# Mutating a minibinder against the LexA repressor

The target is the repressor LexA from a candidate division WOR-3 bacterium.

Target sequence: METRKKVYMFVKRYYEEKKIAPTIREVARFLGFKSTKAVKVHIDNLVKEGLLKKEKKKARGIYPVEAGLPILGKVPAGYPLLRFENIEGYINFSQFDGCFLLKVEGDSMKNAHIVDGDYVIVQPQNKADSGDIVVARVDDEFTIKRLKIKDGKYVLSPENEEYRDIECEFEIVGKVKGVIRRLL

Starting binder sequence: NRLAKNIFLLMIKILKTITDPEEREEQAEQFKRVLRKAFPNEEDREEVEKYAEKLDEAVEELKQ

A model of the two together, with the target as the first chain:
Amino acid sequence: METRKKVYMFVKRYYEEKKIAPTIREVARFLGFKSTKAVKVHIDNLVKEGLLKKEKKKARGIYPVEAGLPILGKVPAGYPLLRFENIEGYINFSQFDGCFLLKVEGDSMKNAHIVDGDYVIVQPQNKADSGDIVVARVDDEFTIKRLKIKDGKYVLSPENEEYRDIECEFEIVGKVKGVIRRLL
Amino acid sequence: NRLAKNIFLLMIKILKTITDPEEREEQAEQFKRVLRKAFPNEEDREEVEKYAEKLDEAVEELKQ
């Protein structure tokens, strides 16, 4: 348990300081392992957990997955809770591999809490389910809307009562998987 | 691949909104990485590299 965490922390700190990945031998030497086999097992498990990635053709091919952020727990946004429940885990950005960001312009999605200046994380795909938020091409323009079913047809629905549904032909370009809002 | 085409068209529209030539060039490099990662299959490779070339061409044309 603790040993696998030590391997992770060494790889991460090494990369942050030296800007290159450590070799498996360097990990073994620094952490006091007898052999590289034990180190390789821990690395393989960390790769399966999404904390490291491994490039097989490079001696220095073991990298931390950038920006895994720990989830420390819940914090009340309203009245303080009398007690807190700890929910441990990480938001691991490797889950967004193949995604891209788009900056939101306008307020047509405000009731979904997506506002002007936000960034949306988009998974490229050409199909989505009713209720998904999508990026779609309408004529030669691109828009972010909720996909809904109306009278047996898919429509693009704004999350803002000041806008009307788009019922004409469209092509889905991606599914919105998340929102990033910069506060500084 | 129609999805790849639509994503390429989106990328072109974004590049046209960028006024700083250095920023535009950096963004185009990122866009090529996005295309390659999103469409890794061998059957898409020729089309994806064609779009990557067109992104570079668009950056050069916008430098006027």

Every structure and binding outcome here is predicted by computation, and none is measured.

## K54Q

The binder's Lys54, in helix 3, has no lasting contact with the target. Does K54Q make the binder less effective?

No, it is predicted to be about equally effective. Gln54 also finds no partner, and the starting design remains the parent, the best design so far.

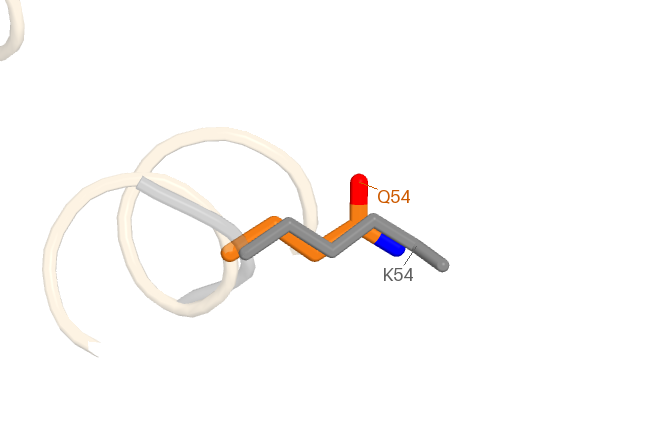
K54Q, with the old side chain gray and the new one orange; target residues, blue in close-ups, are too distant to appear. Here and below, any dashes link polar atoms that lie close in one sampled model; the text goes by what most predictions agree on, which may be fewer bonds.

## T19P

The binder's Thr19 lies in a loop and does not engage the target. Is the T19P design a stronger binder than the parent?

No, the two are modelled as roughly equivalent. Pro19 stays out of the interface too, and is not kept.

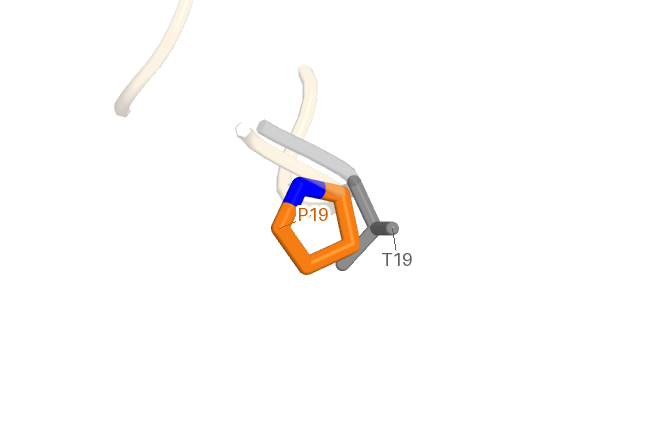
T19P, with no target residue near enough to draw.

## L3I

Leu3, in the binder's helix 1, rests against target Pro124, Gln125, Asn126 and Val173. Does the L3I design bind more tightly than the parent?

No, predicted binding is far weaker, and Leu3 stays. No reliable placement on the target emerges, so new contacts cannot be read. Isoleucine branches closer to the backbone than leucine, a shape that may fit poorly here.

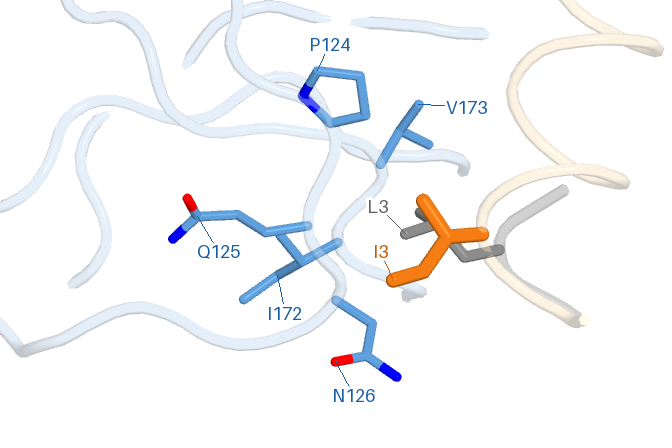
L3I beside target Pro124, Gln125, Asn126 and Val173.

## A38E

Ala38, in the binder's helix 2, touches target Pro124. Does A38E improve affinity?

No, computed affinity drops, and the parent stands. Glu38 reaches target Gly98 as well as Pro124, but may pay for bringing a charge into the interface without a partner.

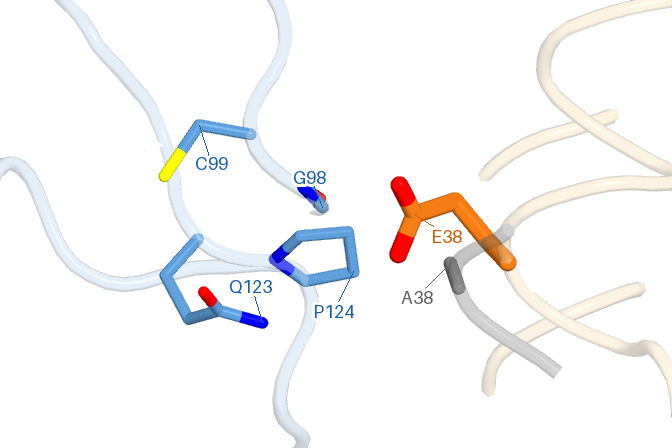
A38E with target Gly98, Cys99, Gln123 and Pro124.

## R33Y, A38N and K63A

The binder's Ala38 touches target Pro124, while its Arg33 (helix 2) and Lys63 (helix 3) make no consistent contact. True or false: would a design with R33Y, A38N and K63A outperform the parent?

True, it is predicted to bind better and becomes the parent. Tyr33 lies against target Asp97 and hydrogen-bonds to it. Asn38 keeps the Pro124 contact and hydrogen-bonds to the target's Gln123 and Gly98 backbone, while Ala63 remains uninvolved. Elsewhere, binder Ile14 meets target Leu102, binder Leu3 leaves target Pro124, and binder Lys13 loses its salt bridge to target Glu141. The new hydrogen bonds plausibly drive the gain, but this design cannot divide the credit among its mutations.

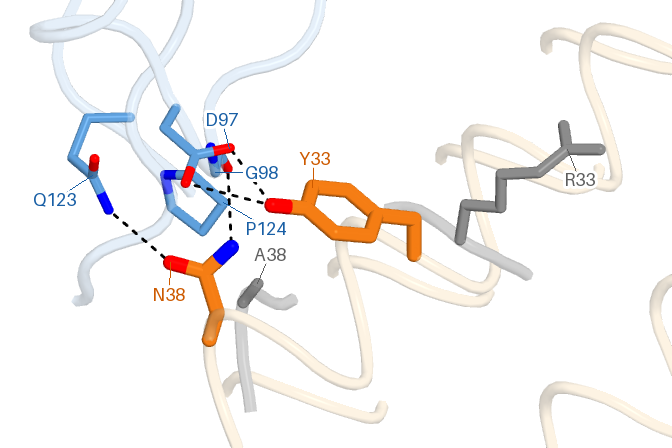
A38N and R33Y with target Asp97, Gly98, Gln123 and Pro124.

## N38S

The binder's Asn38 bonds to the target's Gly98 backbone and Gln123, and touches its Pro124. How would you characterise the effect of N38S?

It is unfavourable: predicted binding suffers, so Asn38 stays. Ser38 retains only the Pro124 contact, probably because it is too short to reach the amide's hydrogen-bond partners.

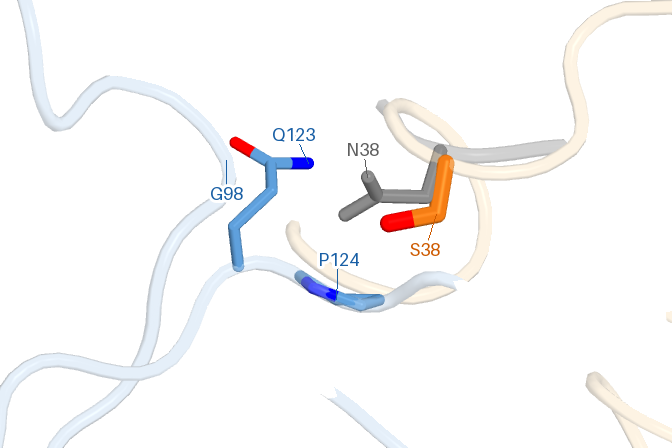
N38S beside target Gly98, Gln123 and Pro124.

## I14L

Ile14, in the binder's helix 1, leans on target Leu102. Does I14L make the binder less effective?

No, it is modelled as about equally effective. Leu14 touches the same residue, suggesting that either hydrophobic shape serves. The parent keeps Ile14.

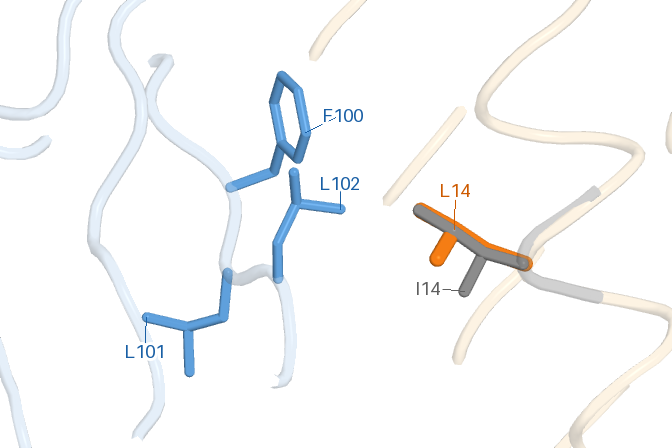
I14L with target Phe100, Leu101 and Leu102.

## I7V

Ile7, in the binder's helix 1, sits against target Pro124. Is the I7V design a stronger binder than the parent?

Yes, it is predicted to be stronger and becomes the parent. Val7 only grazes target Pro124 and Val173. Binder Ile14 gains contact with target Phe100, while binder Leu10 leaves target Leu102 and binder Lys13 loses its hydrogen bond to the target's Asp140 backbone. The smaller side chain may let the helix settle differently, though the contacts alone do not explain the gain.

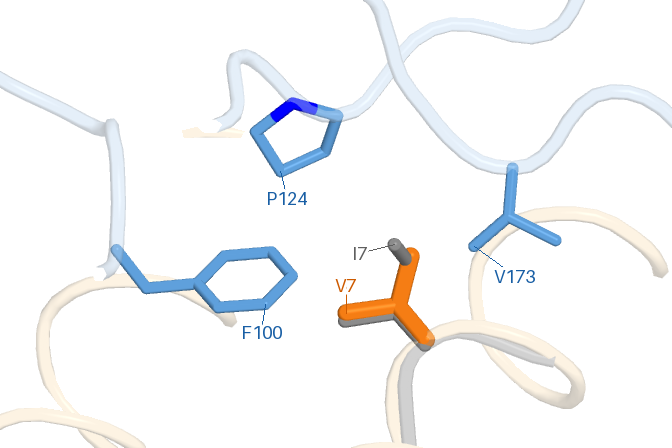
I7V, with the old binder laid onto the new pose, near target Phe100, Pro124 and Val173.

## L3Y, E22R and V34M

Binder Leu3 now touches target Gln125, Asn126 and Val173. In the binder's helix 2, Val34 meets target Phe100, and Glu22 has no regular partner. Does a design with L3Y, E22R and V34M bind more tightly than the parent?

No, computed binding is far weaker, and all three are discarded. The model finds no dependable arrangement of the complex. Crowding by Tyr3 or Met34 is plausible, but no single mutation can be blamed.

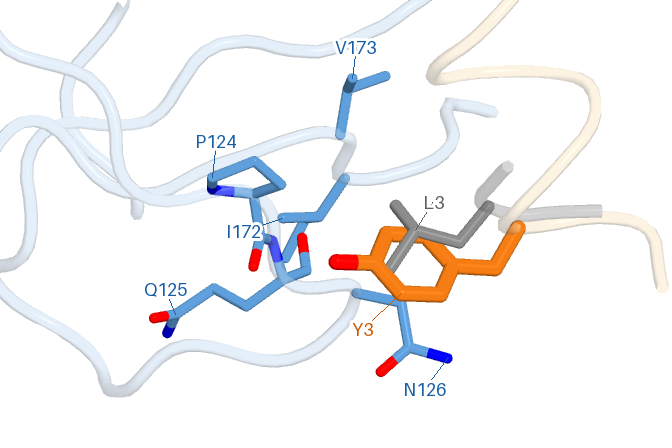
L3Y beside target Pro124, Gln125, Asn126 and Val173.

## N38S alongside Val7

In the parent carrying Val7, binder Asn38 still bonds to target Gly98 and Gln123 and touches Pro124. Does N38S improve affinity in this setting?

No, predicted affinity drops again, and Asn38 is retained. Ser38 once more keeps only the Pro124 contact, strengthening the inference that the amide's hydrogen bonds matter.

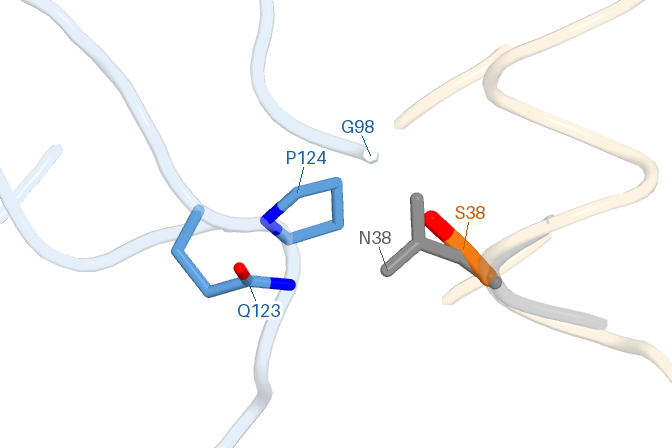
N38S with target Gly98, Gln123 and Pro124.

## Q30H

Gln30, in the binder's helix 2, makes no persistent contact with the target. True or false: would the Q30H design outperform the parent?

True, it is expected to bind better and becomes the parent. His30 hydrogen-bonds to the backbone of target Cys99, and binder Val7 now rests on target Pro124. The histidine ring seems to place a polar group where flexible glutamine does not hold one.

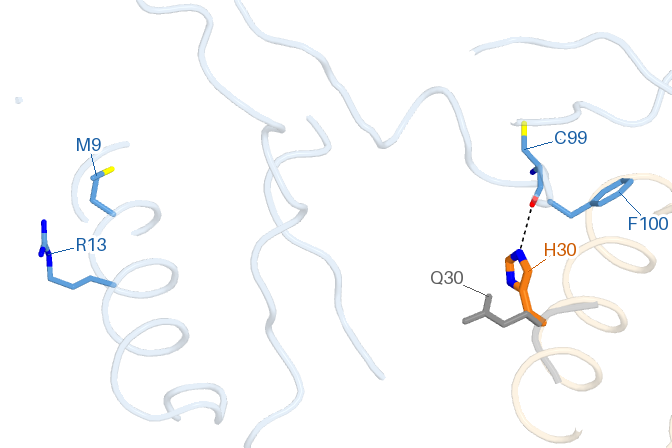
Q30H with target Met9, Arg13, Cys99 and Phe100.

## L3F, V7I and H30Q

Binder Leu3 touches target Gln125, Asn126 and Val173, binder Val7 meets target Pro124, and binder His30 bonds to target Cys99. What is the combined effect of L3F, V7I and H30Q?

It is unfavourable: modelled binding suffers, and the parent stands. Phe3 keeps leucine's contacts and adds target Pro124, while Ile7 touches target Pro124 and Val173. Gln30 loses the Cys99 bond, however, and binder Asn6 parts from Val173. Undoing two earlier gains could account for the decline, so phenylalanine's own effect is unresolved.

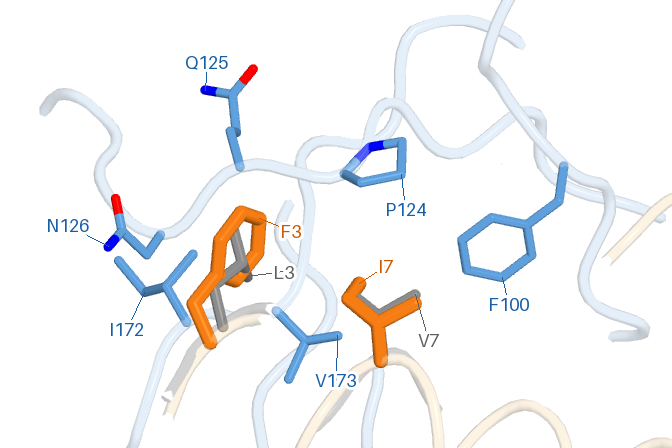
L3F and V7I with target Phe100, Pro124, Gln125, Asn126 and Val173.

## L3H

The binder's Leu3 lies against target Gln125, Asn126 and Val173. Does L3H make the binder less effective?

No, it is predicted to be about equally effective, and Leu3 stays. His3 keeps those contacts, adds target Pro124, and hydrogen-bonds to the backbones of Gln125 and Val173. Losses may offset this, as binder Asn6 leaves target Val173 and binder Val7 leaves target Pro124.

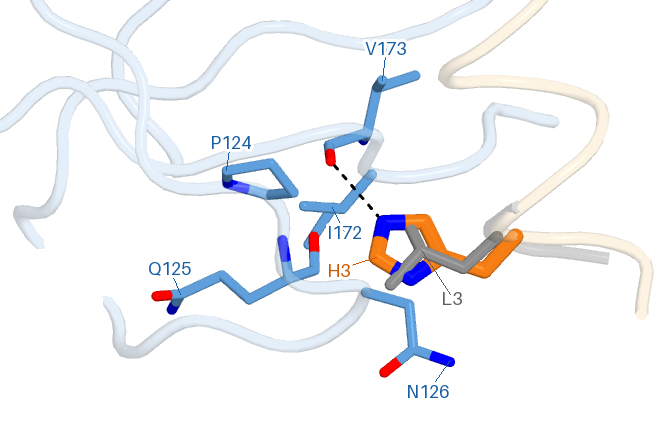
L3H beside target Pro124, Gln125, Asn126 and Val173.

## P21N

Pro21, in the binder's helix 2, lies outside the interface. Is the P21N design a stronger binder than the parent?

No, computed binding is roughly equivalent. Asn21 does not engage the target either, and is not adopted.

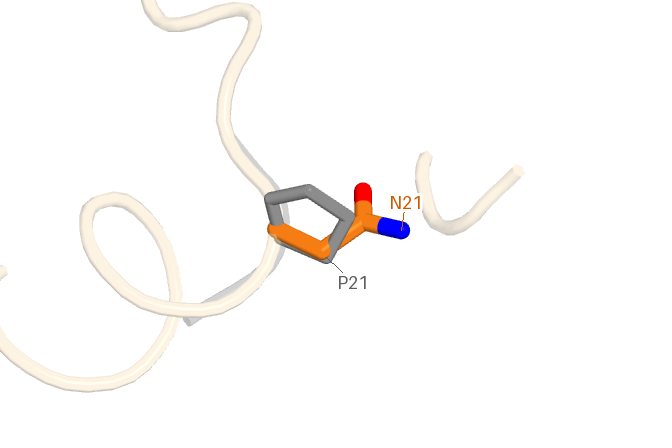
P21N, with no target residue close enough to show.

## N41A

The binder's loop residue Asn41 has no stable partner on the target. Does the N41A design bind more tightly than the parent?

No, predicted binding is essentially unchanged, probably because Ala41 is equally uninvolved. The parent keeps Asn41.

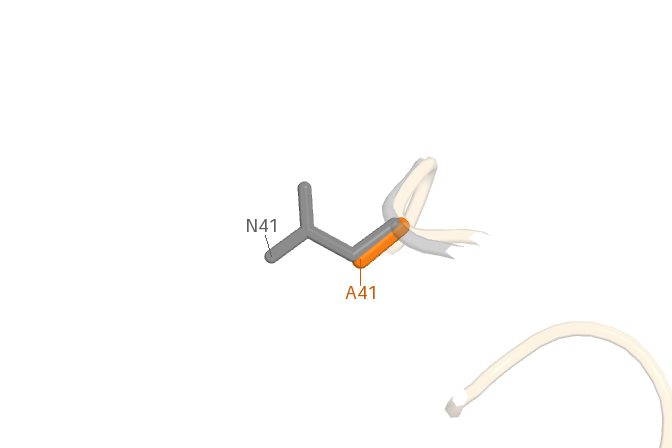
N41A, with the target too distant to draw.

## L9S

Leu9, in the binder's helix 1, touches target Phe142. Does L9S improve affinity?

No, computed affinity holds about steady, and Leu9 stays. Ser9 still touches Phe142, although binder Val7 loses target Pro124. A large hydrophobic side chain appears unnecessary at position 9.

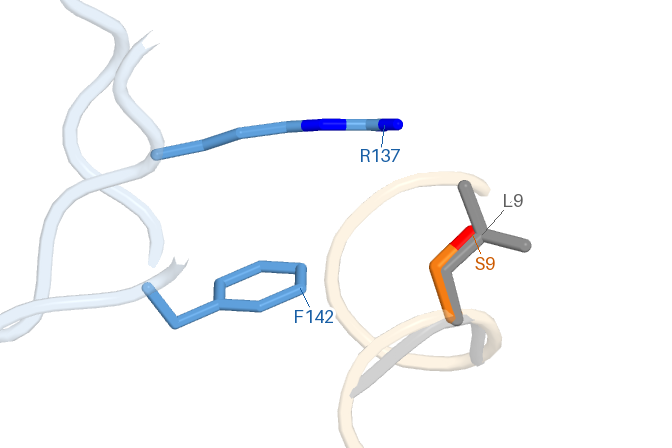
L9S, with the old binder laid onto the new pose, near target Arg137 and Phe142.

## I7V, Q30H, R33Y, A38N and K63A together

The best design overall carries these five mutations and is predicted to bind far better than the start, with a confidently modelled interface.

Final binder sequence: NRLAKNVFLLMIKILKTITDPEEREEQAEHFKYVLRKNFPNEEDREEVEKYAEKLDEAVEELAQ

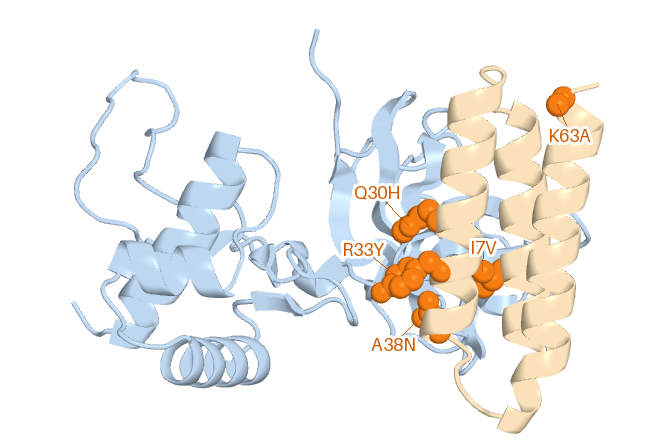
The final complex, with the target pale blue, the binder pale orange and side chains that differ from the start as orange spheres.

## What this target wants from a binder

The predictions favour hydrophobic contact from the binder's helix 1: Leu3 against target Gln125, Asn126 and Val173, and valine over isoleucine at position 7, beside target Pro124. Histidine does about as well at position 3, and position 14 accepts isoleucine or leucine against target Leu102. Binder Leu10 covers target Phe100 and Phe142, while binder Arg2 and Asn6 make polar contacts with target Glu171, though these three binder positions are untested.

On helix 2, the predictions favour hydrogen-bonding side chains with enough reach: His30 for the target's Cys99 backbone, and Asn38 for its Gly98 backbone and Gln123. Binder Tyr33 and Lys37 engage target Asp97, and binder Phe31 and Val34 cover target Phe100, but their individual contributions are unknown.

The predictions argue against isoleucine at binder position 3, glutamate or serine at 38, and the combination of L3Y, E22R and V34M. Single mutations outside the interface, at binder positions 19, 21, 41 and 54, offer no predicted gain.